Side-chain substitutions in an antibody Fv directed at a bacterial DUF3253 protein

The target, a bacterial DUF3253 domain-containing protein, is represented by this sequence: MSDAAIREAILAAAVARGADKSLCPSEVARALAPEDWRPLMGRVRREAIALAREGRIEVLRKGRPVDPGAEIRGVIRLRIRP

The starting antibody Fv, numbered sequentially along each chain, is: VH: QVQLQQSGADLVRPGASVKLSCTASGFTVRLYLMHWVKQRPEQGLEWIGRIDTILRSVKYAPKFQDKATLTADTSSNTAYLQLSSLTSEDTAVYYCGRASPLDSWGQGTTLTVSS VL: DIVMTQSQKLMSTSVGDRVSITCKASQIVNKKVAWYQQKPGQSPKPLIYLASLRHTGVPDRFTGSGSGTDFTLTINNVQSDDLADYFCLQYNSFPFTFGAGTKLELK

Predicted starting complex, target first:
Amino acid sequence: MSDAAIREAILAAAVARGADKSLCPSEVARALAPEDWRPLMGRVRREAIALAREGRIEVLRKGRPVDPGAEIRGVIRLRIRP
Amino acid sequence: QVQLQQSGADLVRPGASVKLSCTASGFTVRLYLMHWVKQRPEQGLEWIGRIDTILRSVKYAPKFQDKATLTADTSSNTAYLQLSSLTSEDTAVYYCGRASPLDSWGQGTTLTVSS
Amino acid sequence: DIVMTQSQKLMSTSVGDRVSITCKASQIVNKKVAWYQQKPGQSPKPLIYLASLRHTGVPDRFTGSGSGTDFTLTINNVQSDDLADYFCLQYNSFPFTFGAGTKLELK
């Protein structure tokens, strides 16, 4: 599983969810590896934060966008940034 | 290795149009926002616009709205900047870049508009 | 449009010095400020993004700080290789806008 494939899966899932809603990173991991998705969670999170630092998506905590340059701990959600 | 290879220098006449290219290697242009920037010695760096091929969205700075057209061809992994109705004010170096903010820049294309 | 003002057009320094280059935004841009280095005949090289994060390969003597409207690029222990033009960029609001630049030259 390449980083490019993970990046594409994040963008596809975020676009499909739309800019008014968010998704959990586990949705991406499960789409990529339905029977063994947990090992992908770290890589999905890392790529999602990289996309947010590039202005492509938002990383959310408790429904609010967070600074993607800061250390992000805990549960996050993802949203496309039109 | 991430690289952006831009088309070579061009000399064109006023009133013409030109299409500058920016071919990516080491990444897929479809997955990144692609930007164009104009540089002139006296006017510095000016952001022209950016293209998002997934959302099919282009943003232009107001002064370039009627001058520039940004497109991309994902099959050739190439972004394009078309400039129309060229004048001497369009003489500049043009850069492409990826992501916001630009984290990789092409080598630049020198455009000279001369009668 | 948001104006990014680099009040110092030219700064003279010596190897080993600490230099601070400032950039002031005409409106709040939060932390969406980047810094670029450019040498004659070359494309800009990314240094800092999100006000304070170093791009890969950038020496740690380059540091960025600030939020809101006031931003600073600090170069500690200046090297001769650091003599260049430095530009800030705000990317908080369209259109993205660059500062006019600060030239760092050797005293």

The target site comprises helical residues A4, R7, E8, L11, V15, R53 and E54, and loop residues G55, R56, D67, P68, G69, R81 and P82. Initially, the heavy chain meets the early helical residues, E54 and R56, while the light chain lies against target R53, D67 and R81. All structures and binding effects here are predictions from modelled interfaces, not measurements.

The first variant combines heavy-chain R30->L in CDR-H1 with D52->E in CDR-H2, and predicted binding is much weaker. The original residues form salt bridges with target E8 and R56, respectively. Leucine removes a charge and glutamate lengthens a side chain, but without a reliable pose neither can be singled out.

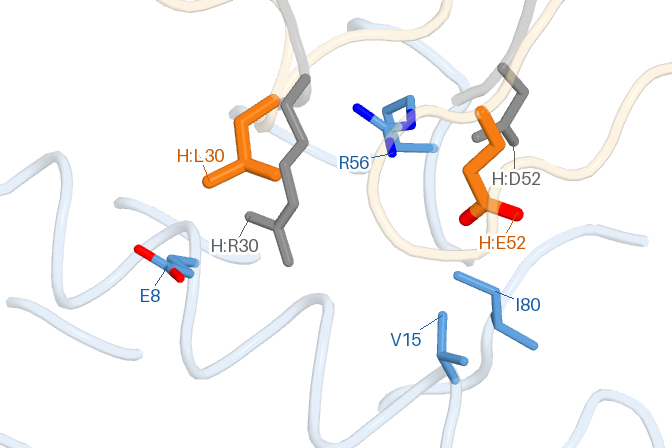
Heavy-chain R30->L and D52->E near target E8 and R56, with old side chains gray, new ones orange and target residues blue. Only one of the repeated predictions is pictured each time, with dashes for its possible hydrogen bonds; a bond that most other predictions lack is treated as absent in the text.

Heavy-chain L31->W, in CDR-H1, is predicted to diminish binding sharply. Leucine packs against target R7, E8 and L11, whereas the tryptophan variant has no dependable placement. The indole may be too bulky for this helical surface.

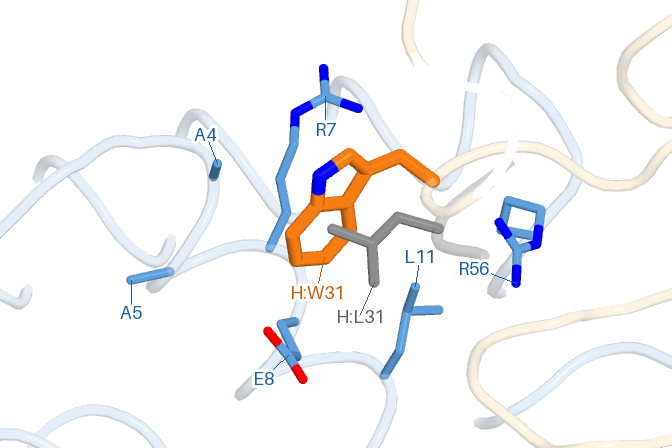
Heavy-chain L31->W beside target R7, E8 and L11.

Heavy-chain T53->L and R56->G together are predicted to boost binding, and both enter the running best. Neither CDR-H2 position steadily touches the target before or after, and heavy-chain Y32 loses its hydrogen bond to target R7. The contacts do not explain the gain, which might reflect altered loop shape.

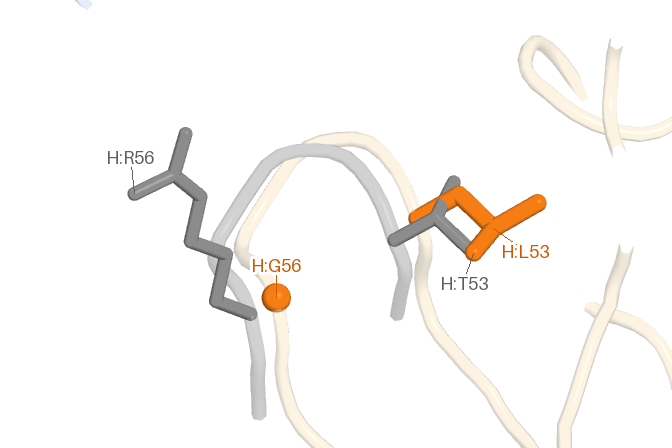
Heavy-chain T53->L and R56->G, with no target residue near enough to draw.

For light-chain L53->Q, in CDR-L2, the predicted effect is strongly negative. Leucine rests on target R53, and with glutamine the pose becomes uncertain. Arginine's hydrocarbon stem may suit a nonpolar neighbour better than an amide.

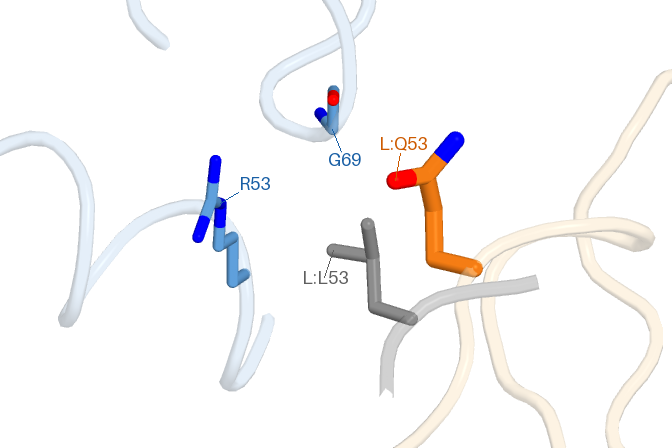
Light-chain L53->Q near target R53 and G69.

Heavy-chain Y32->K, in CDR-H1, is predicted to be severely damaging. Tyrosine still packs on target R7 in the running best, while lysine yields no trustworthy complex. Exchanging a ring for a positive charge beside arginine plausibly costs packing and adds repulsion.

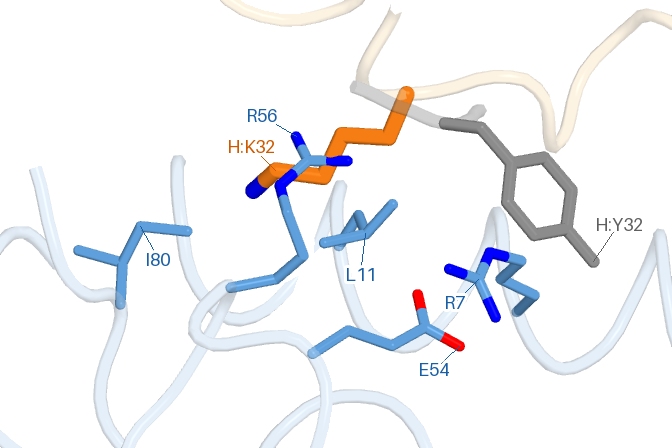
Heavy-chain Y32->K, laid onto the earlier pose, near target R7, E54 and R56.

With heavy-chain V58->T and light-chain K32->R, predicted binding is stronger, and both are carried forward. The former position, in CDR-H2, stays without steady contact, and the latter, in CDR-L1, keeps a positive charge near target R81. Heavy-chain L31 gains packing on target A4, which may help, although neither substitution can be credited alone.

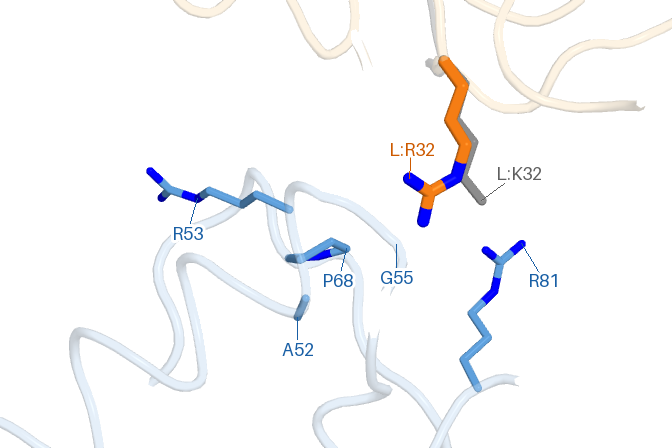
Light-chain K32->R near target R53, P68 and R81.

Pairing heavy-chain Y32->K with D52->F makes predicted binding far weaker. The ring against target R7 and the charge partner of target R56 both disappear, and no convincing pose emerges. Since the lysine is already harmful alone, little is learned about phenylalanine.

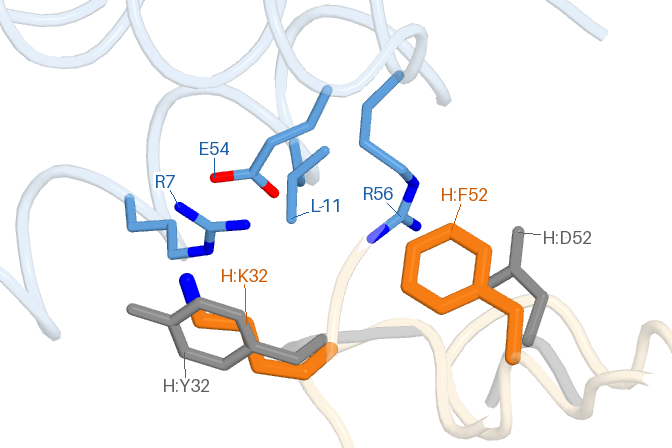
Heavy-chain Y32->K and D52->F, laid onto the earlier pose, near target R7 and R56.

Heavy-chain Y32->Q with light-chain R32->N has a strongly negative predicted effect. Amides replace the ring on target R7 and the charge near target R81, leaving the complex poorly defined. Any relief of repulsion is apparently insufficient.

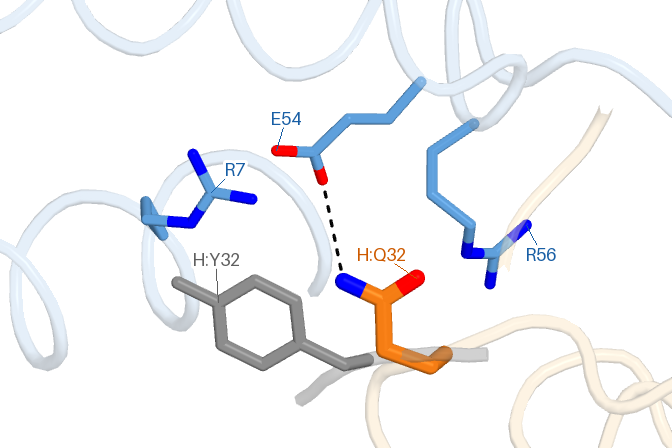
Heavy-chain Y32->Q near target R7, E54 and R56.

Heavy-chain D52->N alone is predicted to diminish binding greatly. The salt bridge to target R56 dwindles to a glancing contact, although heavy-chain L31 gains a backbone hydrogen bond to that arginine. Because asparagine resembles aspartate in size, the lost charge is the likely cause.

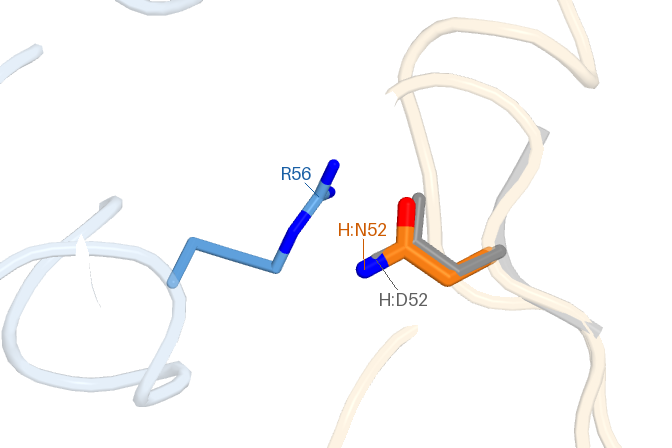
Heavy-chain D52->N beside target R56.

When heavy-chain S100->K, in CDR-H3, accompanies light-chain L53->Q, predicted binding is much weaker. Serine now only grazes target R53 and E54; lysine packs on E54 but approaches the positive R81, and heavy-chain A99 loses its E54 contact. The glutamine, already unfavorable alone, gives up target R53 and merely brushes G69.

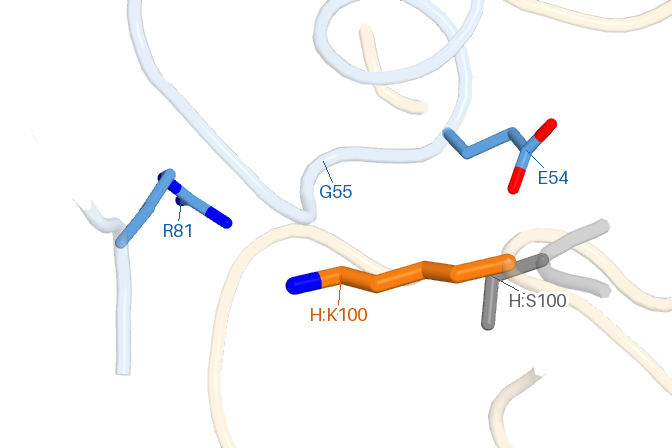
Heavy-chain S100->K near target E54, G55 and R81.

Heavy-chain L55->W with light-chain R32->M is predicted to be highly damaging. The CDR-H2 leucine lightly touches target V15, and the arginine lies near target R81. Tryptophan adds bulk and methionine removes charge, but the unresolved pose leaves the cause open.

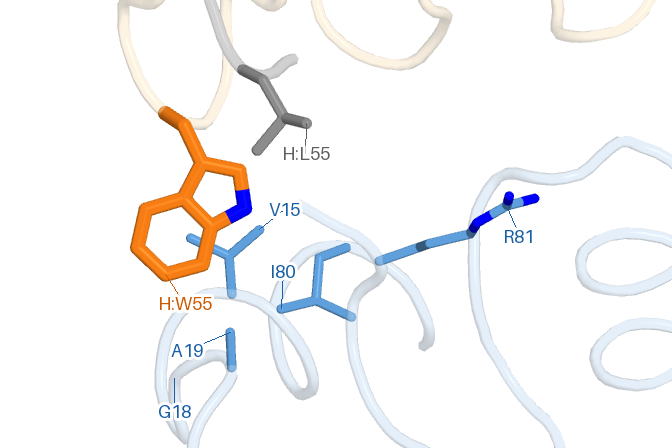
Heavy-chain L55->W near target V15, I80 and R81.

For heavy-chain L31->R with light-chain L53->I, predicted binding is weaker, and the pose changes. Heavy-chain L31 packs on target A4 and E8 and has a backbone hydrogen bond to R7; arginine instead forms a salt bridge with target E54 while sitting near the like-charged R7. The light-chain isoleucine contacts target D67 rather than R53. The new ion pair apparently cannot repay the lost arrangement.

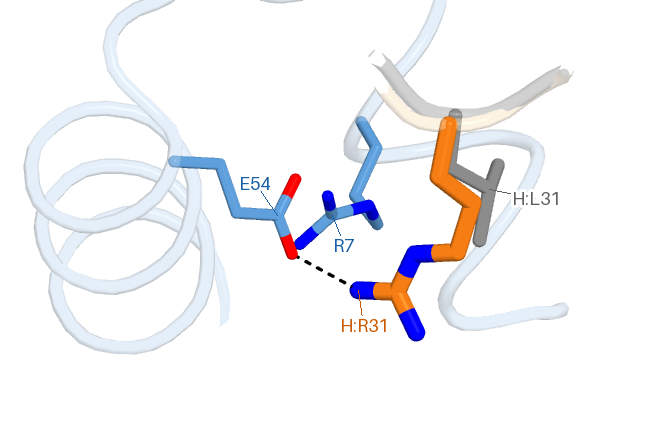
Heavy-chain L31->R near target R7 and E54, with the old binder laid onto the new pose.

Heavy-chain Y32->V and L33->I, both in CDR-H1, are predicted to diminish binding substantially. Isoleucine preserves leucine's packing on target R56, but valine seems too short to reach target R7. Heavy-chain L31 also loses its hydrogen bond to R7, and light-chain L53 shifts from target R53 to G69.

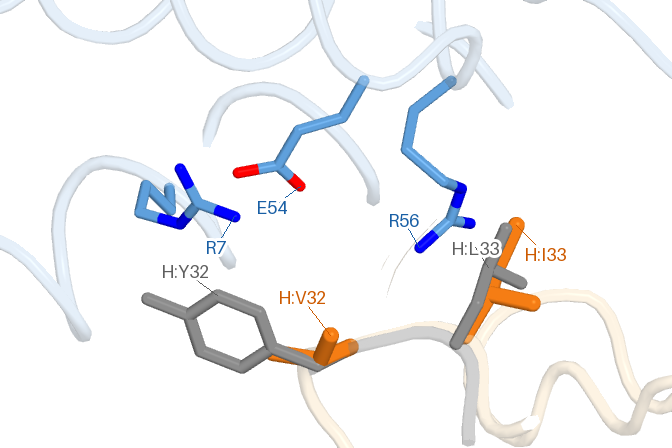
Heavy-chain Y32->V and L33->I near target R7, E54 and R56.

Combining heavy-chain Y32->V with light-chain L50->V, in CDR-L2, gives a strongly negative predicted effect. The light-chain valine retains packing on target R53, while the heavy-chain valine lacks steady contact and neighbouring L31 loses its hold on target A4 and R7. Added contacts with target V15, R53 and R81 do not compensate. The shared Y32->V is the likeliest cause in both variants, though it is never isolated.

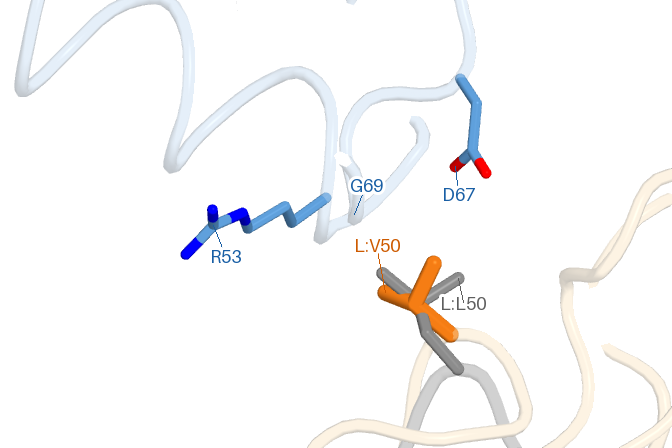
Light-chain L50->V near target R53, D67 and G69.

Heavy-chain L33->Y with light-chain L50->F is predicted to be damaging. Tyrosine keeps the packing on target R56 and adds hydrogen bonds to the backbone of target G55 and R81. Phenylalanine, however, rests on target P68 instead of R53, and heavy-chain L31 leaves target A4. Lost packing may outweigh the new bonds.

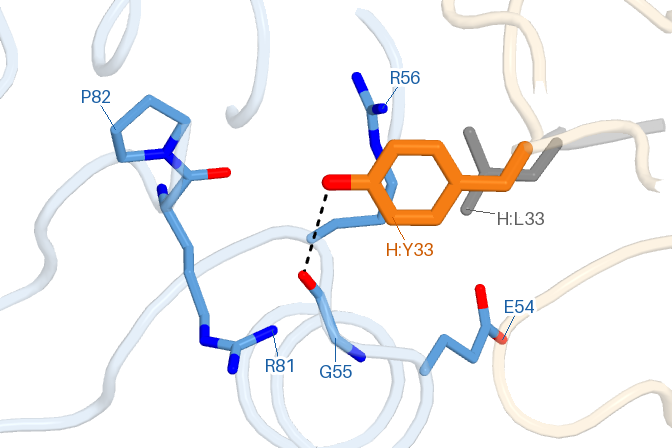
Heavy-chain L33->Y near target G55, R56 and R81.

Light-chain L53->E leaves predicted binding far weaker. Glutamate could in principle pair with target R53, yet leucine's packing gives way to an uncertain pose. As with glutamine, losing nonpolar surface seems costly.

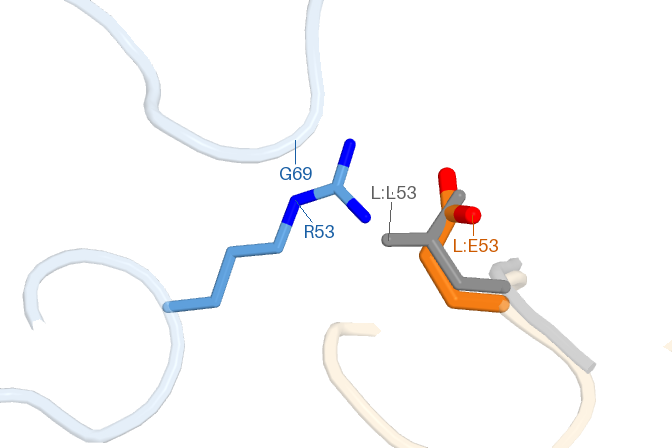
Light-chain L53->E near target R53 and G69.

Heavy-chain P101->Q, in CDR-H3, is predicted to be highly advantageous and joins the running best. Proline has no steady contact, whereas glutamine packs on target E54. Heavy-chain L55 settles on target V15, light-chain R32 packs on target R81, and light-chain Y91 hydrogen-bonds to the target R53 backbone, while light-chain Y49 loses its R53 contact. Greater reach and a freer backbone may both improve the fit.

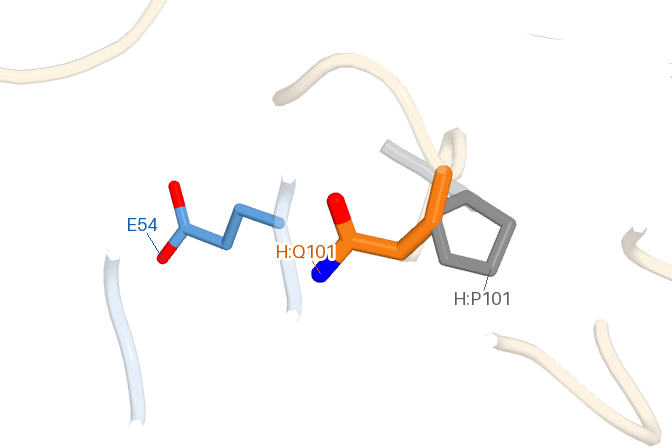
Heavy-chain P101->Q beside target E54.

Heavy-chain Y32->P with I54->F has a severely negative predicted effect. Tyrosine covers target R7, and the CDR-H2 isoleucine packs on target L11 and V15; the variant has no credible pose. Proline may distort its loop and phenylalanine may crowd the helix, but their effects cannot be separated.

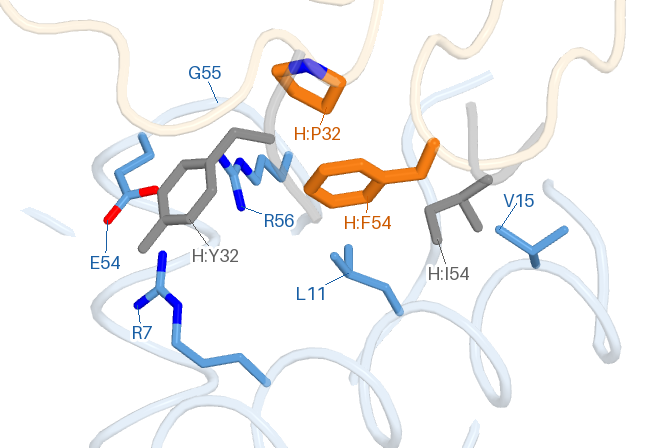
Heavy-chain Y32->P and I54->F near target R7, L11 and V15.

The best design overall carries heavy-chain T53->L, R56->G, V58->T and P101->Q, plus light-chain K32->R. Its interface is confidently modelled, and its predicted binding is much stronger than at the start.

Its sequence is: VH: QVQLQQSGADLVRPGASVKLSCTASGFTVRLYLMHWVKQRPEQGLEWIGRIDLILGSTKYAPKFQDKATLTADTSSNTAYLQLSSLTSEDTAVYYCGRASQLDSWGQGTTLTVSS VL: DIVMTQSQKLMSTSVGDRVSITCKASQIVNKRVAWYQQKPGQSPKPLIYLASLRHTGVPDRFTGSGSGTDFTLTINNVQSDDLADYFCLQYNSFPFTFGAGTKLELK

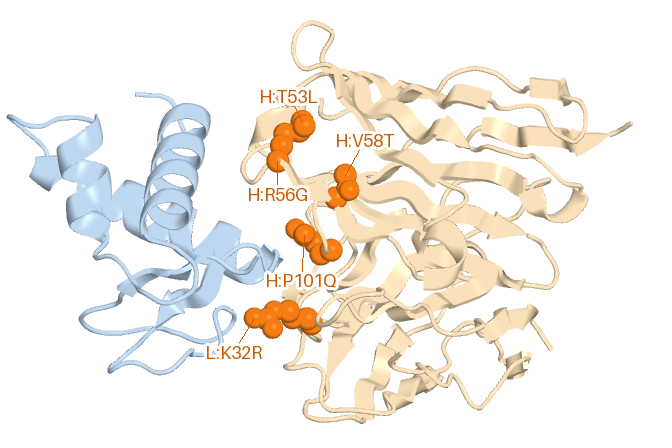
The final complex, with the target pale blue, the binder pale orange and side chains that differ from the start as orange spheres.

The predictions favor a binder that packs against the target's arginines and pairs charges selectively. Single substitutions support heavy-chain Y32 against target R7, a compact leucine at heavy-chain 31 against the same helix, a negative aspartate at heavy-chain 52 for target R56, glutamine at heavy-chain 101 against target E54, and nonpolar light-chain L53 on target R53. With less direct support, they favor aliphatic heavy-chain I54 and L55 over target L11 and V15, leucines at heavy-chain 33 and light-chain 50, and salt bridges from heavy-chain R30 to target E8 and light-chain K31 to target D67. They argue against removing the heavy-chain Y32 ring, neutralizing heavy-chain D52, putting tryptophan at heavy-chain 31, making light-chain 53 polar, or trading established packing for new polar contacts.